Engineer: What surface of the target does the binder cover?

Analyst: A stretch of strands and adjoining loops on the cytochrome C biogenesis protein from Vibrio, with a mix of aromatic, acidic and polar side chains. All structures and outcomes here are computed, not measured.

Engineer: The target sequence is: MESQEGYAIVLSTTNDEESRQAIIEALLNEKLAACIQVMPISSYYQWHGEVNCDEESLMIIKILHRHYIEVERVILAHHNYQVPQVVMLPIETGFHEYLQWIQKSSK

The starting nanobody is: EVQLVESGGGLVQPGRSLTLSCAASGFTVSKFSMGWYRQAPGKQRELVAAIRNDKTYYADSVKGRFTISRDNAKNSIYLQMNSLRPEDTALYYCAAVQGKTDEYNYWGQGTQVTVSS

Numbering runs sequentially along each chain, without an antibody scheme. The first round mutates I to V at position 51 in the binder's CDR2, where isoleucine only grazes target W47. Is the effect on affinity positive, negative, or null?

Analyst: Null, as predicted, so the starting design remains the current lead. Valine also just brushes W47, probably too lightly to matter.

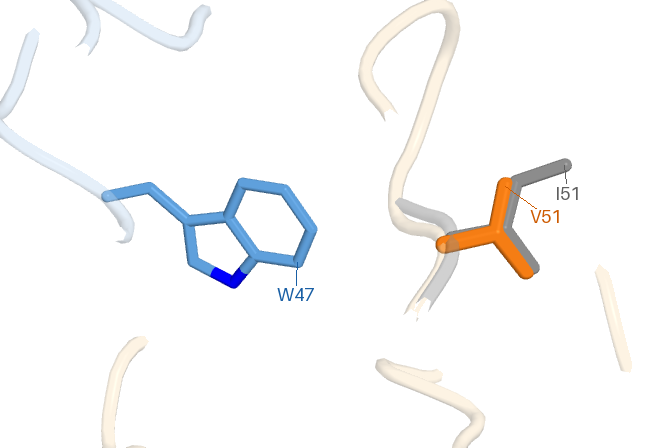
I to V at position 51 beside target W47, with the old side chain gray, the new one orange and the target blue. Each close-up shows one of several predicted models, with close polar atoms joined by dashes; the text counts only contacts that most of the models share.

Engineer: Next come N to F at position 53, K to P at 55, T to L at 56 and Y to P at 57. N53 hydrogen-bonds to target N52, C53 and D54; the others lie around target W47, with T56 hardly touching. True or false: binding changes very little.

Analyst: False; predicted binding deteriorates sharply. No reliable pose emerges. Two prolines might distort CDR2, but the blame can't be assigned.

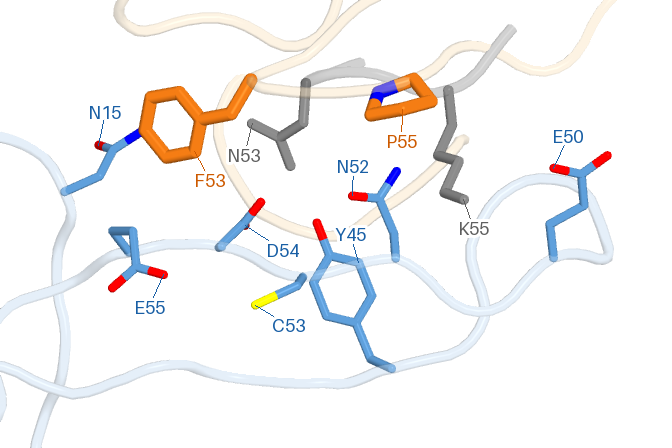
N to F at position 53 and K to P at 55, with target E50, N52, C53 and D54.

Engineer: Binder R52 hydrogen-bonds to target Y45 and N52, rests on W47 and forms a salt bridge with D54. Should I expect R to M at position 52 to leave binding intact, or change it?

Analyst: Expect a large change for the worse. Methionine packs against target Y45 and W47 without those polar bonds, and binder K100 also loses its bridge to target D54. Despite new contacts elsewhere, this acidic spot seems to need arginine's charge and hydrogen bonding.

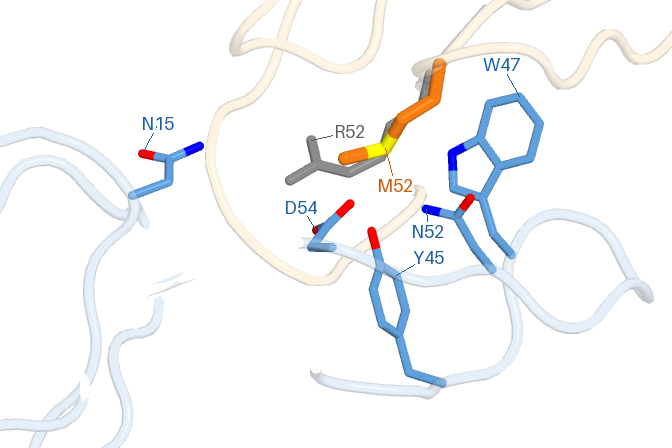
R to M at position 52, with target Y45, W47, N52 and D54.

Engineer: In CDR3, D102 has no steady target contact. Does D to E at position 102 weaken or strengthen binding?

Analyst: It strengthens predicted binding and joins the current lead. Glutamate lies against target W47 and H48 and hydrogen-bonds to the H48 backbone, while binder S33 and Y104 gain bonds to W47 and H48, respectively. The extra methylene probably brings this patch within reach.

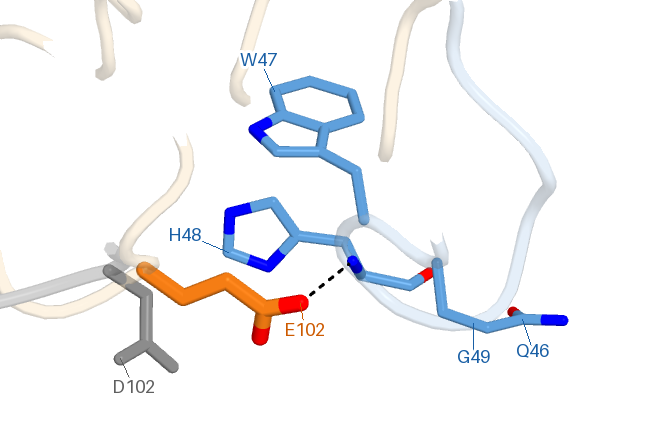
D to E at position 102, with target W47 and H48.

Engineer: Would a variant with Y to V at position 104, replacing that tyrosine bonded to target H48, outcompete the current lead?

Analyst: No, it is predicted to lose. Valine merely skims target Q82, and binder E102 loses its W47 packing and its bond to the H48 backbone. Tyrosine apparently both holds H48 and steadies the loop.

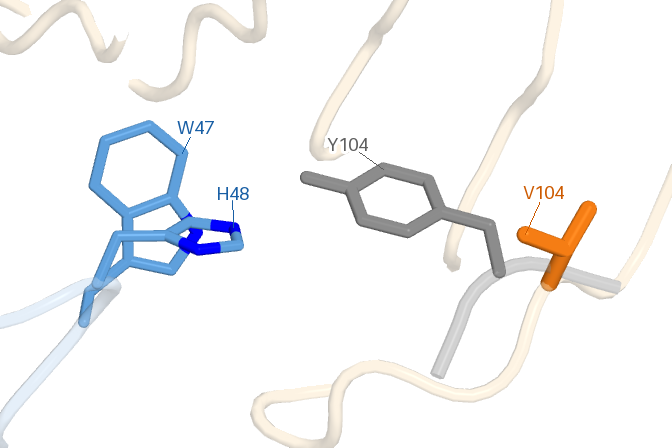
Y to V at position 104, with target W47 and H48.

Engineer: Now take A to S at position 50, I to V at 51, K to Q at 55 and Y to M at 57. The first three touch target W47, I51 faintly; K55 also meets target N52, and Y57 meets H48. Does this variant hold on as well as before?

Analyst: No, far less well in the prediction. Packing persists and Q55 adds a bond to the target V51 backbone, but binder Y104 loses its H48 bond. These contacts don't explain so large a drop.

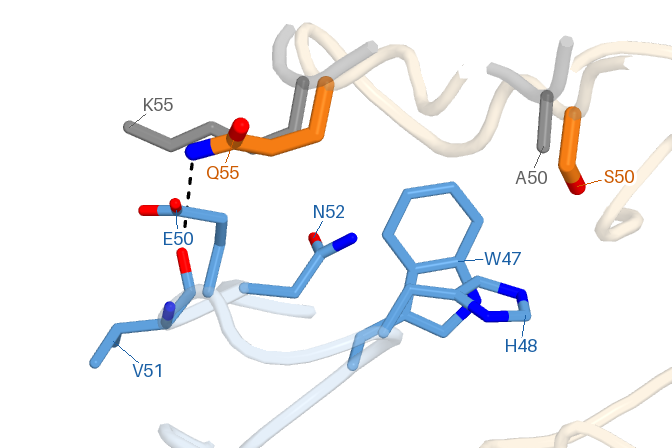
K to Q at position 55 and A to S at 50, with target W47, V51 and N52.

Engineer: In CDR3, Q98 leans on target N80 and Y81. Is the effect of Q to N at position 98 positive, negative, or null?

Analyst: Positive for predicted affinity, so it is carried forward. Asparagine keeps that packing, hydrogen-bonds to the target N80 backbone and pairs backbone to backbone with Q82. The shorter amide probably fits closer to this loop.

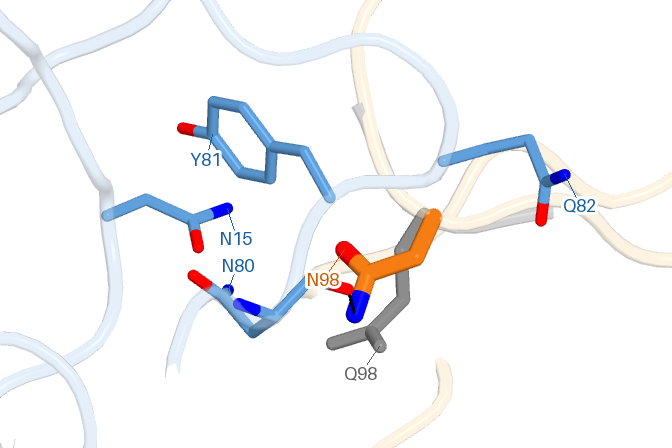
Q to N at position 98, with target N80, Y81 and Q82.

Engineer: Binder N105 hydrogen-bonds to target Q82. True or false: N to V at position 105 changes binding very little.

Analyst: True, by the prediction, and the current lead stays. Valine rests against Q82, perhaps compensating for the lost bond.

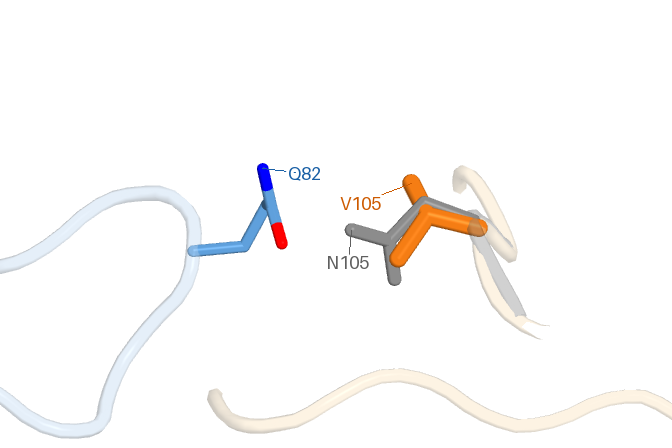
N to V at position 105, with target Q82.

Engineer: Binder N53 bonds to target N52, D54 and the C53 backbone. Should I expect N to K at position 53 to preserve binding, or change it?

Analyst: Expect much worse binding. Lysine keeps only the C53 bond, binder R52 and K55 lose contacts with target N52, and K100 loses its bridge to target D54. A compact amide seems more useful here than another positive charge.

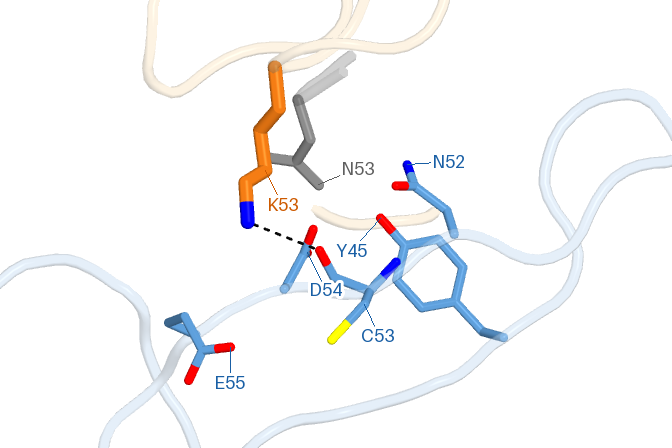
N to K at position 53, with target N52, C53 and D54.

Engineer: In CDR3, K100 lies against target Y45 and forms salt bridges with D54 and E56. Does K to Y at position 100 weaken or strengthen binding?

Analyst: It weakens modelled binding. Tyrosine packs against all three and hydrogen-bonds to target S43 and E56, but a neutral ring probably can't replace the attraction to two carboxylates.

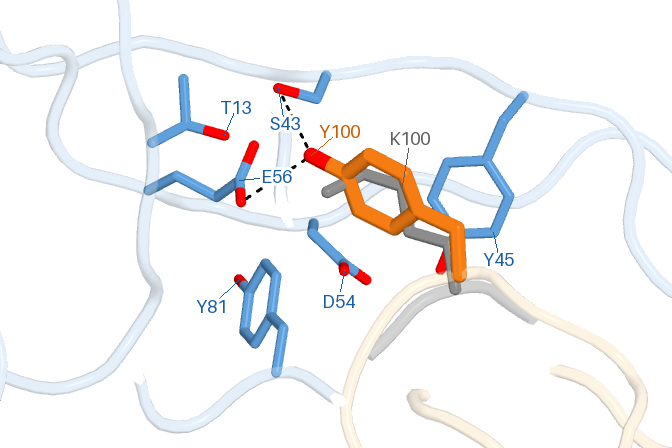
K to Y at position 100, with target S43, Y45, D54 and E56.

Engineer: Consider I to W at position 51, R to Y at 52, K to L at 55 and N to W at 98. The first three sit by target W47, with R52 bridging to target D54, while N98 holds the N80 loop. Would this variant outcompete the current lead?

Analyst: No, it is predicted to lose badly, with no trustworthy pose. Added bulk and lost polar bonds could both contribute.

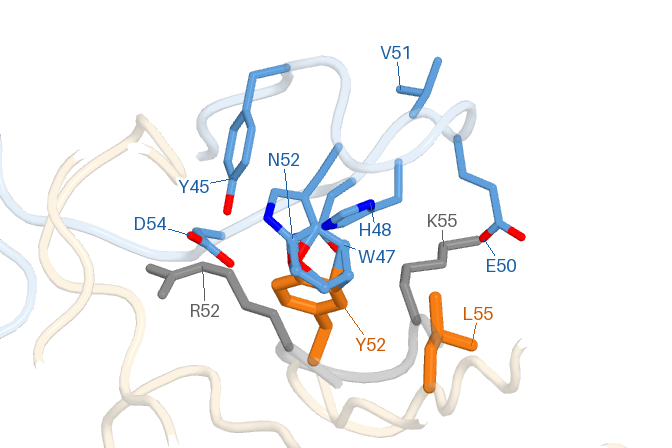
R to Y at position 52 and K to L at 55, with target Y45, W47, N52 and D54.

Engineer: With N to Y at position 98, replacing the amide bonded to the target N80 backbone, does the binder hold on as well?

Analyst: No, its computed hold is weaker. Tyrosine keeps the packing and the backbone pairing with target Q82, but loses the N80 bond, which likely matters. Binder E102 also loses a bond to target H48.

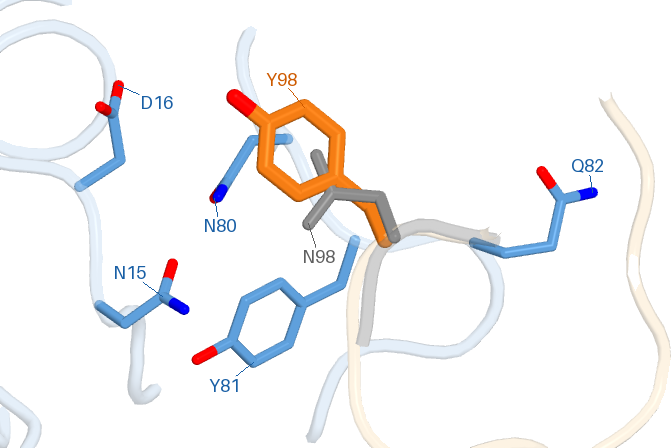
N to Y at position 98, with target N80, Y81 and Q82.

Engineer: R to I at position 52 replaces the arginine touching target Y45, W47, N52 and D54. Is the effect positive, negative, or null?

Analyst: Strongly negative for predicted affinity, and the binder can't be placed with confidence. Like methionine, isoleucine can't form the salt bridge, a plausible shared cause.

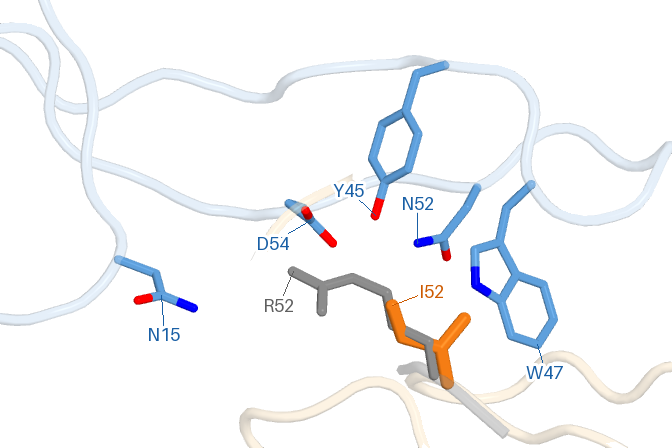
R to I at position 52, with target Y45, W47, N52 and D54.

Engineer: This round combines K to H at position 31, I to V at 51, N to A at 98 and N to Y at 105. In CDR1, K31 bonds to target N15 and bridges to D16; the others touch target W47, the N80 loop and Q82, respectively. True or false: binding changes very little.

Analyst: False; predicted binding deteriorates. H31 hydrogen-bonds to target N15 and D16 without the salt bridge, A98 loses the N80 bond, and Y105 makes no steady contact. Binder Y104 also loses its H48 bond. Any of these could contribute.

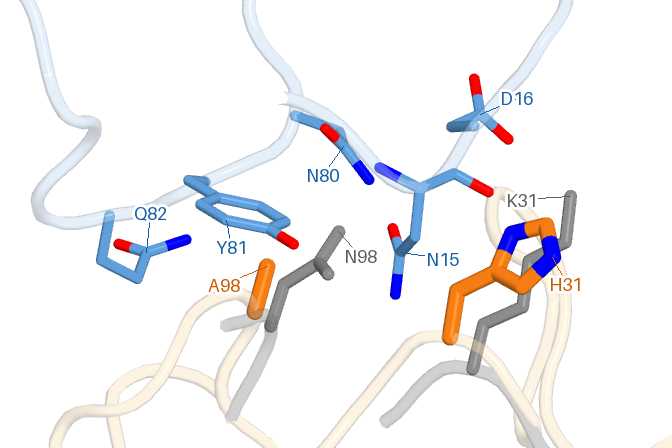
K to H at position 31 and N to A at 98, with target N15, D16, N80 and Y81.

Engineer: Binder E102 rests on target W47 and H48, bonding to the latter's backbone and side chain. Should I expect E to T at position 102 to change binding?

Analyst: Expect it to stay intact; the current lead keeps glutamate. Threonine retains the packing without either bond, suggesting that packing matters more here.

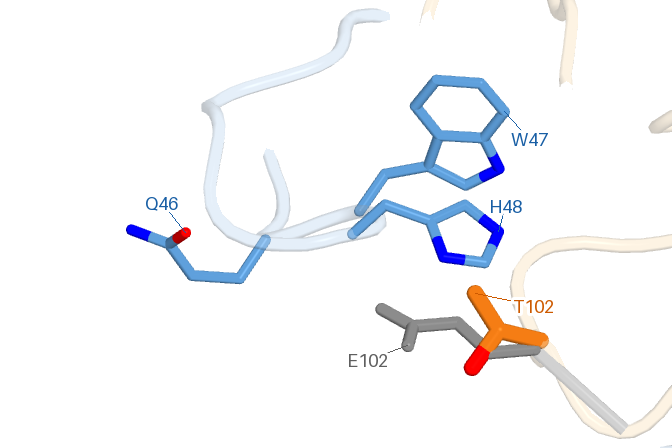
E to T at position 102, with target W47 and H48.

Engineer: At that same contact with target W47 and H48, does E to H at position 102 weaken or strengthen binding?

Analyst: It weakens binding in the prediction. Histidine keeps the packing and the backbone bond, but binder Y104 loses its bond to H48. The ring may crowd that tyrosine.

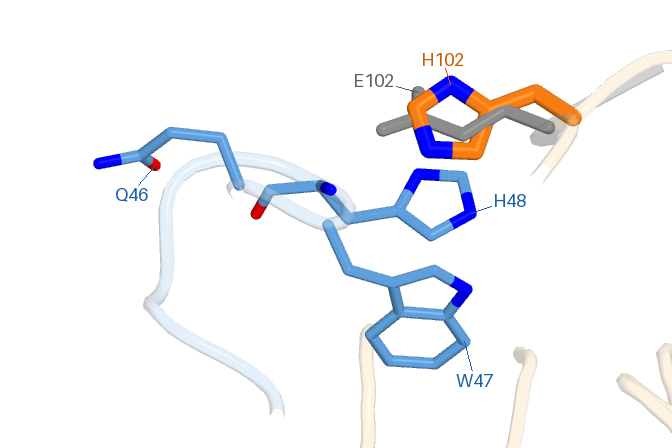
E to H at position 102, with target W47 and H48.

Engineer: Next are A to P at position 50, R to S at 52, N to R at 53 and G to A at 99. A50 touches target W47, R52 and N53 bond to target N52 and D54, and G99 grazes target Y81. Would this variant outcompete the current lead?

Analyst: No, it is predicted to fall far behind, and no dependable pose appears. Losing R52 and N53 is a likely cause, since replacing either alone is costly.

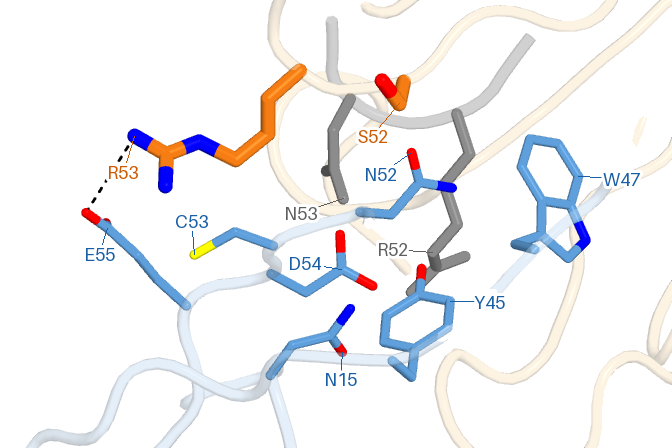
R to S at position 52 and N to R at 53, with target Y45, W47, N52 and D54.

Engineer: Now take F to W at position 32, D to E at 54, Y to V at 57 and N to V at 105. Binder F32 and D54 lack steady contacts, Y57 rests on target H48, and N105 bonds to target Q82. Does this variant hold on as well?

Analyst: Yes, and even better by the prediction, so it becomes the current lead. V57 packs against target W47, H48 and E50, and V105 against Q82; W32 and E54 still lack steady contacts, and some hydrogen bonds elsewhere disappear. Broader packing at 57 might help, but only the mutation at 105 appears alone, and it is neutral there.

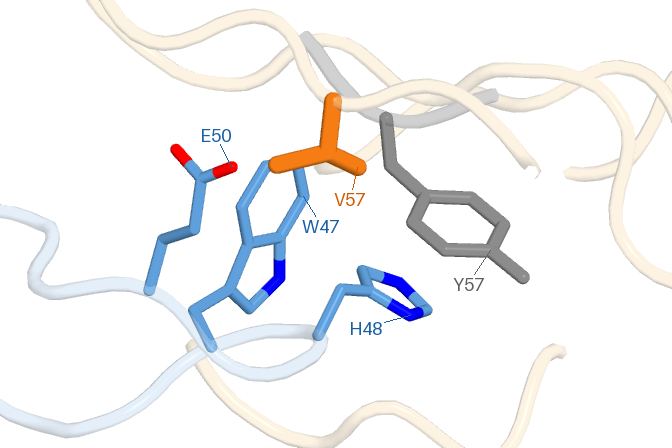
Y to V at position 57, with target W47, H48 and E50.

Engineer: What about I to V at position 51, N to Y at 53, V to Y at 97 and E to Y at 102? I51 brushes target W47, N53 bonds along the target's N52 strand, V97 meets target Q82, and E102 covers W47 and H48. Is the effect positive, negative, or null?

Analyst: Strongly negative, as modelled. Y53 trades the strand bonds for a bond to target N15 and packing on D54, Y97 bonds to target W47, and Y102 contacts only H48. Binder K100 loses its bridge to target D54. The three rings may overcrowd the interface, though their effects can't be separated.

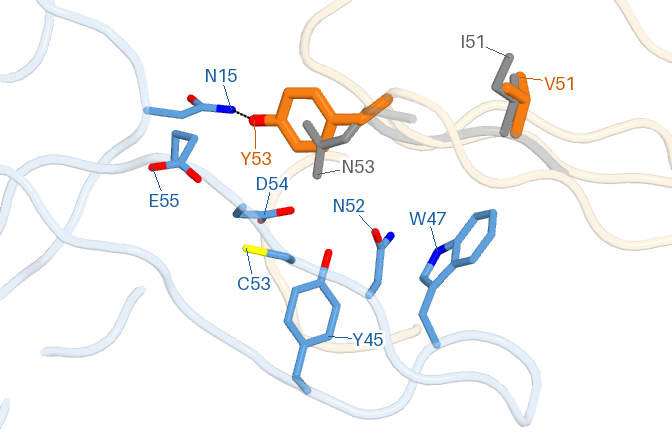
N to Y at position 53 and I to V at 51, with target N15, W47, N52 and D54.

Engineer: Which design comes out best overall?

Analyst: The one combining D to E at position 102, Q to N at 98, F to W at 32, D to E at 54, Y to V at 57 and N to V at 105. It is predicted to bind far better than the start, with a confidently modelled interface. Its sequence is: EVQLVESGGGLVQPGRSLTLSCAASGFTVSKWSMGWYRQAPGKQRELVAAIRNEKTVYADSVKGRFTISRDNAKNSIYLQMNSLRPEDTALYYCAAVNGKTEEYVYWGQGTQVTVSS

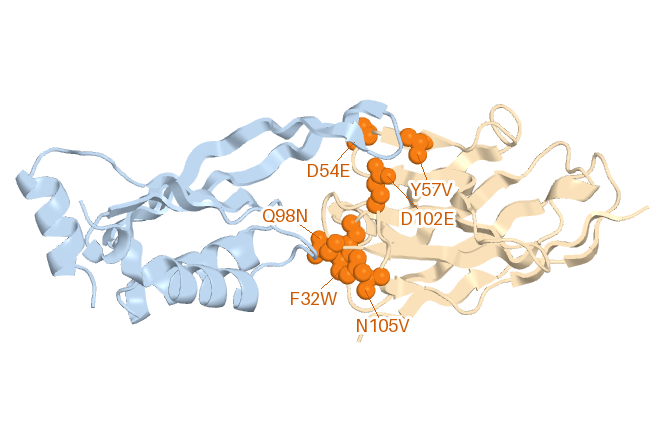
The whole final complex, with the target pale blue, the binder pale orange and side chains that differ from the start as orange spheres.

Engineer: So what does this target want from a binder?

Analyst: The predictions favor a polar core around target D54: arginine at binder position 52, a compact asparagine at 53, and lysine at 100, which also reaches target E56. Against target W47 and H48, they favor glutamate or threonine packing at 102 and a hydrogen-bonding tyrosine at 104; valine at 57 fits too, though its own contribution is uncertain. At 98, they favor a short amide that bonds to the target N80 backbone.

Positions 51 and 105 tolerate valine. The predictions argue against removing the charge at 52 or 100, enlarging 53, putting rings at 98 or 102, and disturbing the bond between binder Y104 and target H48.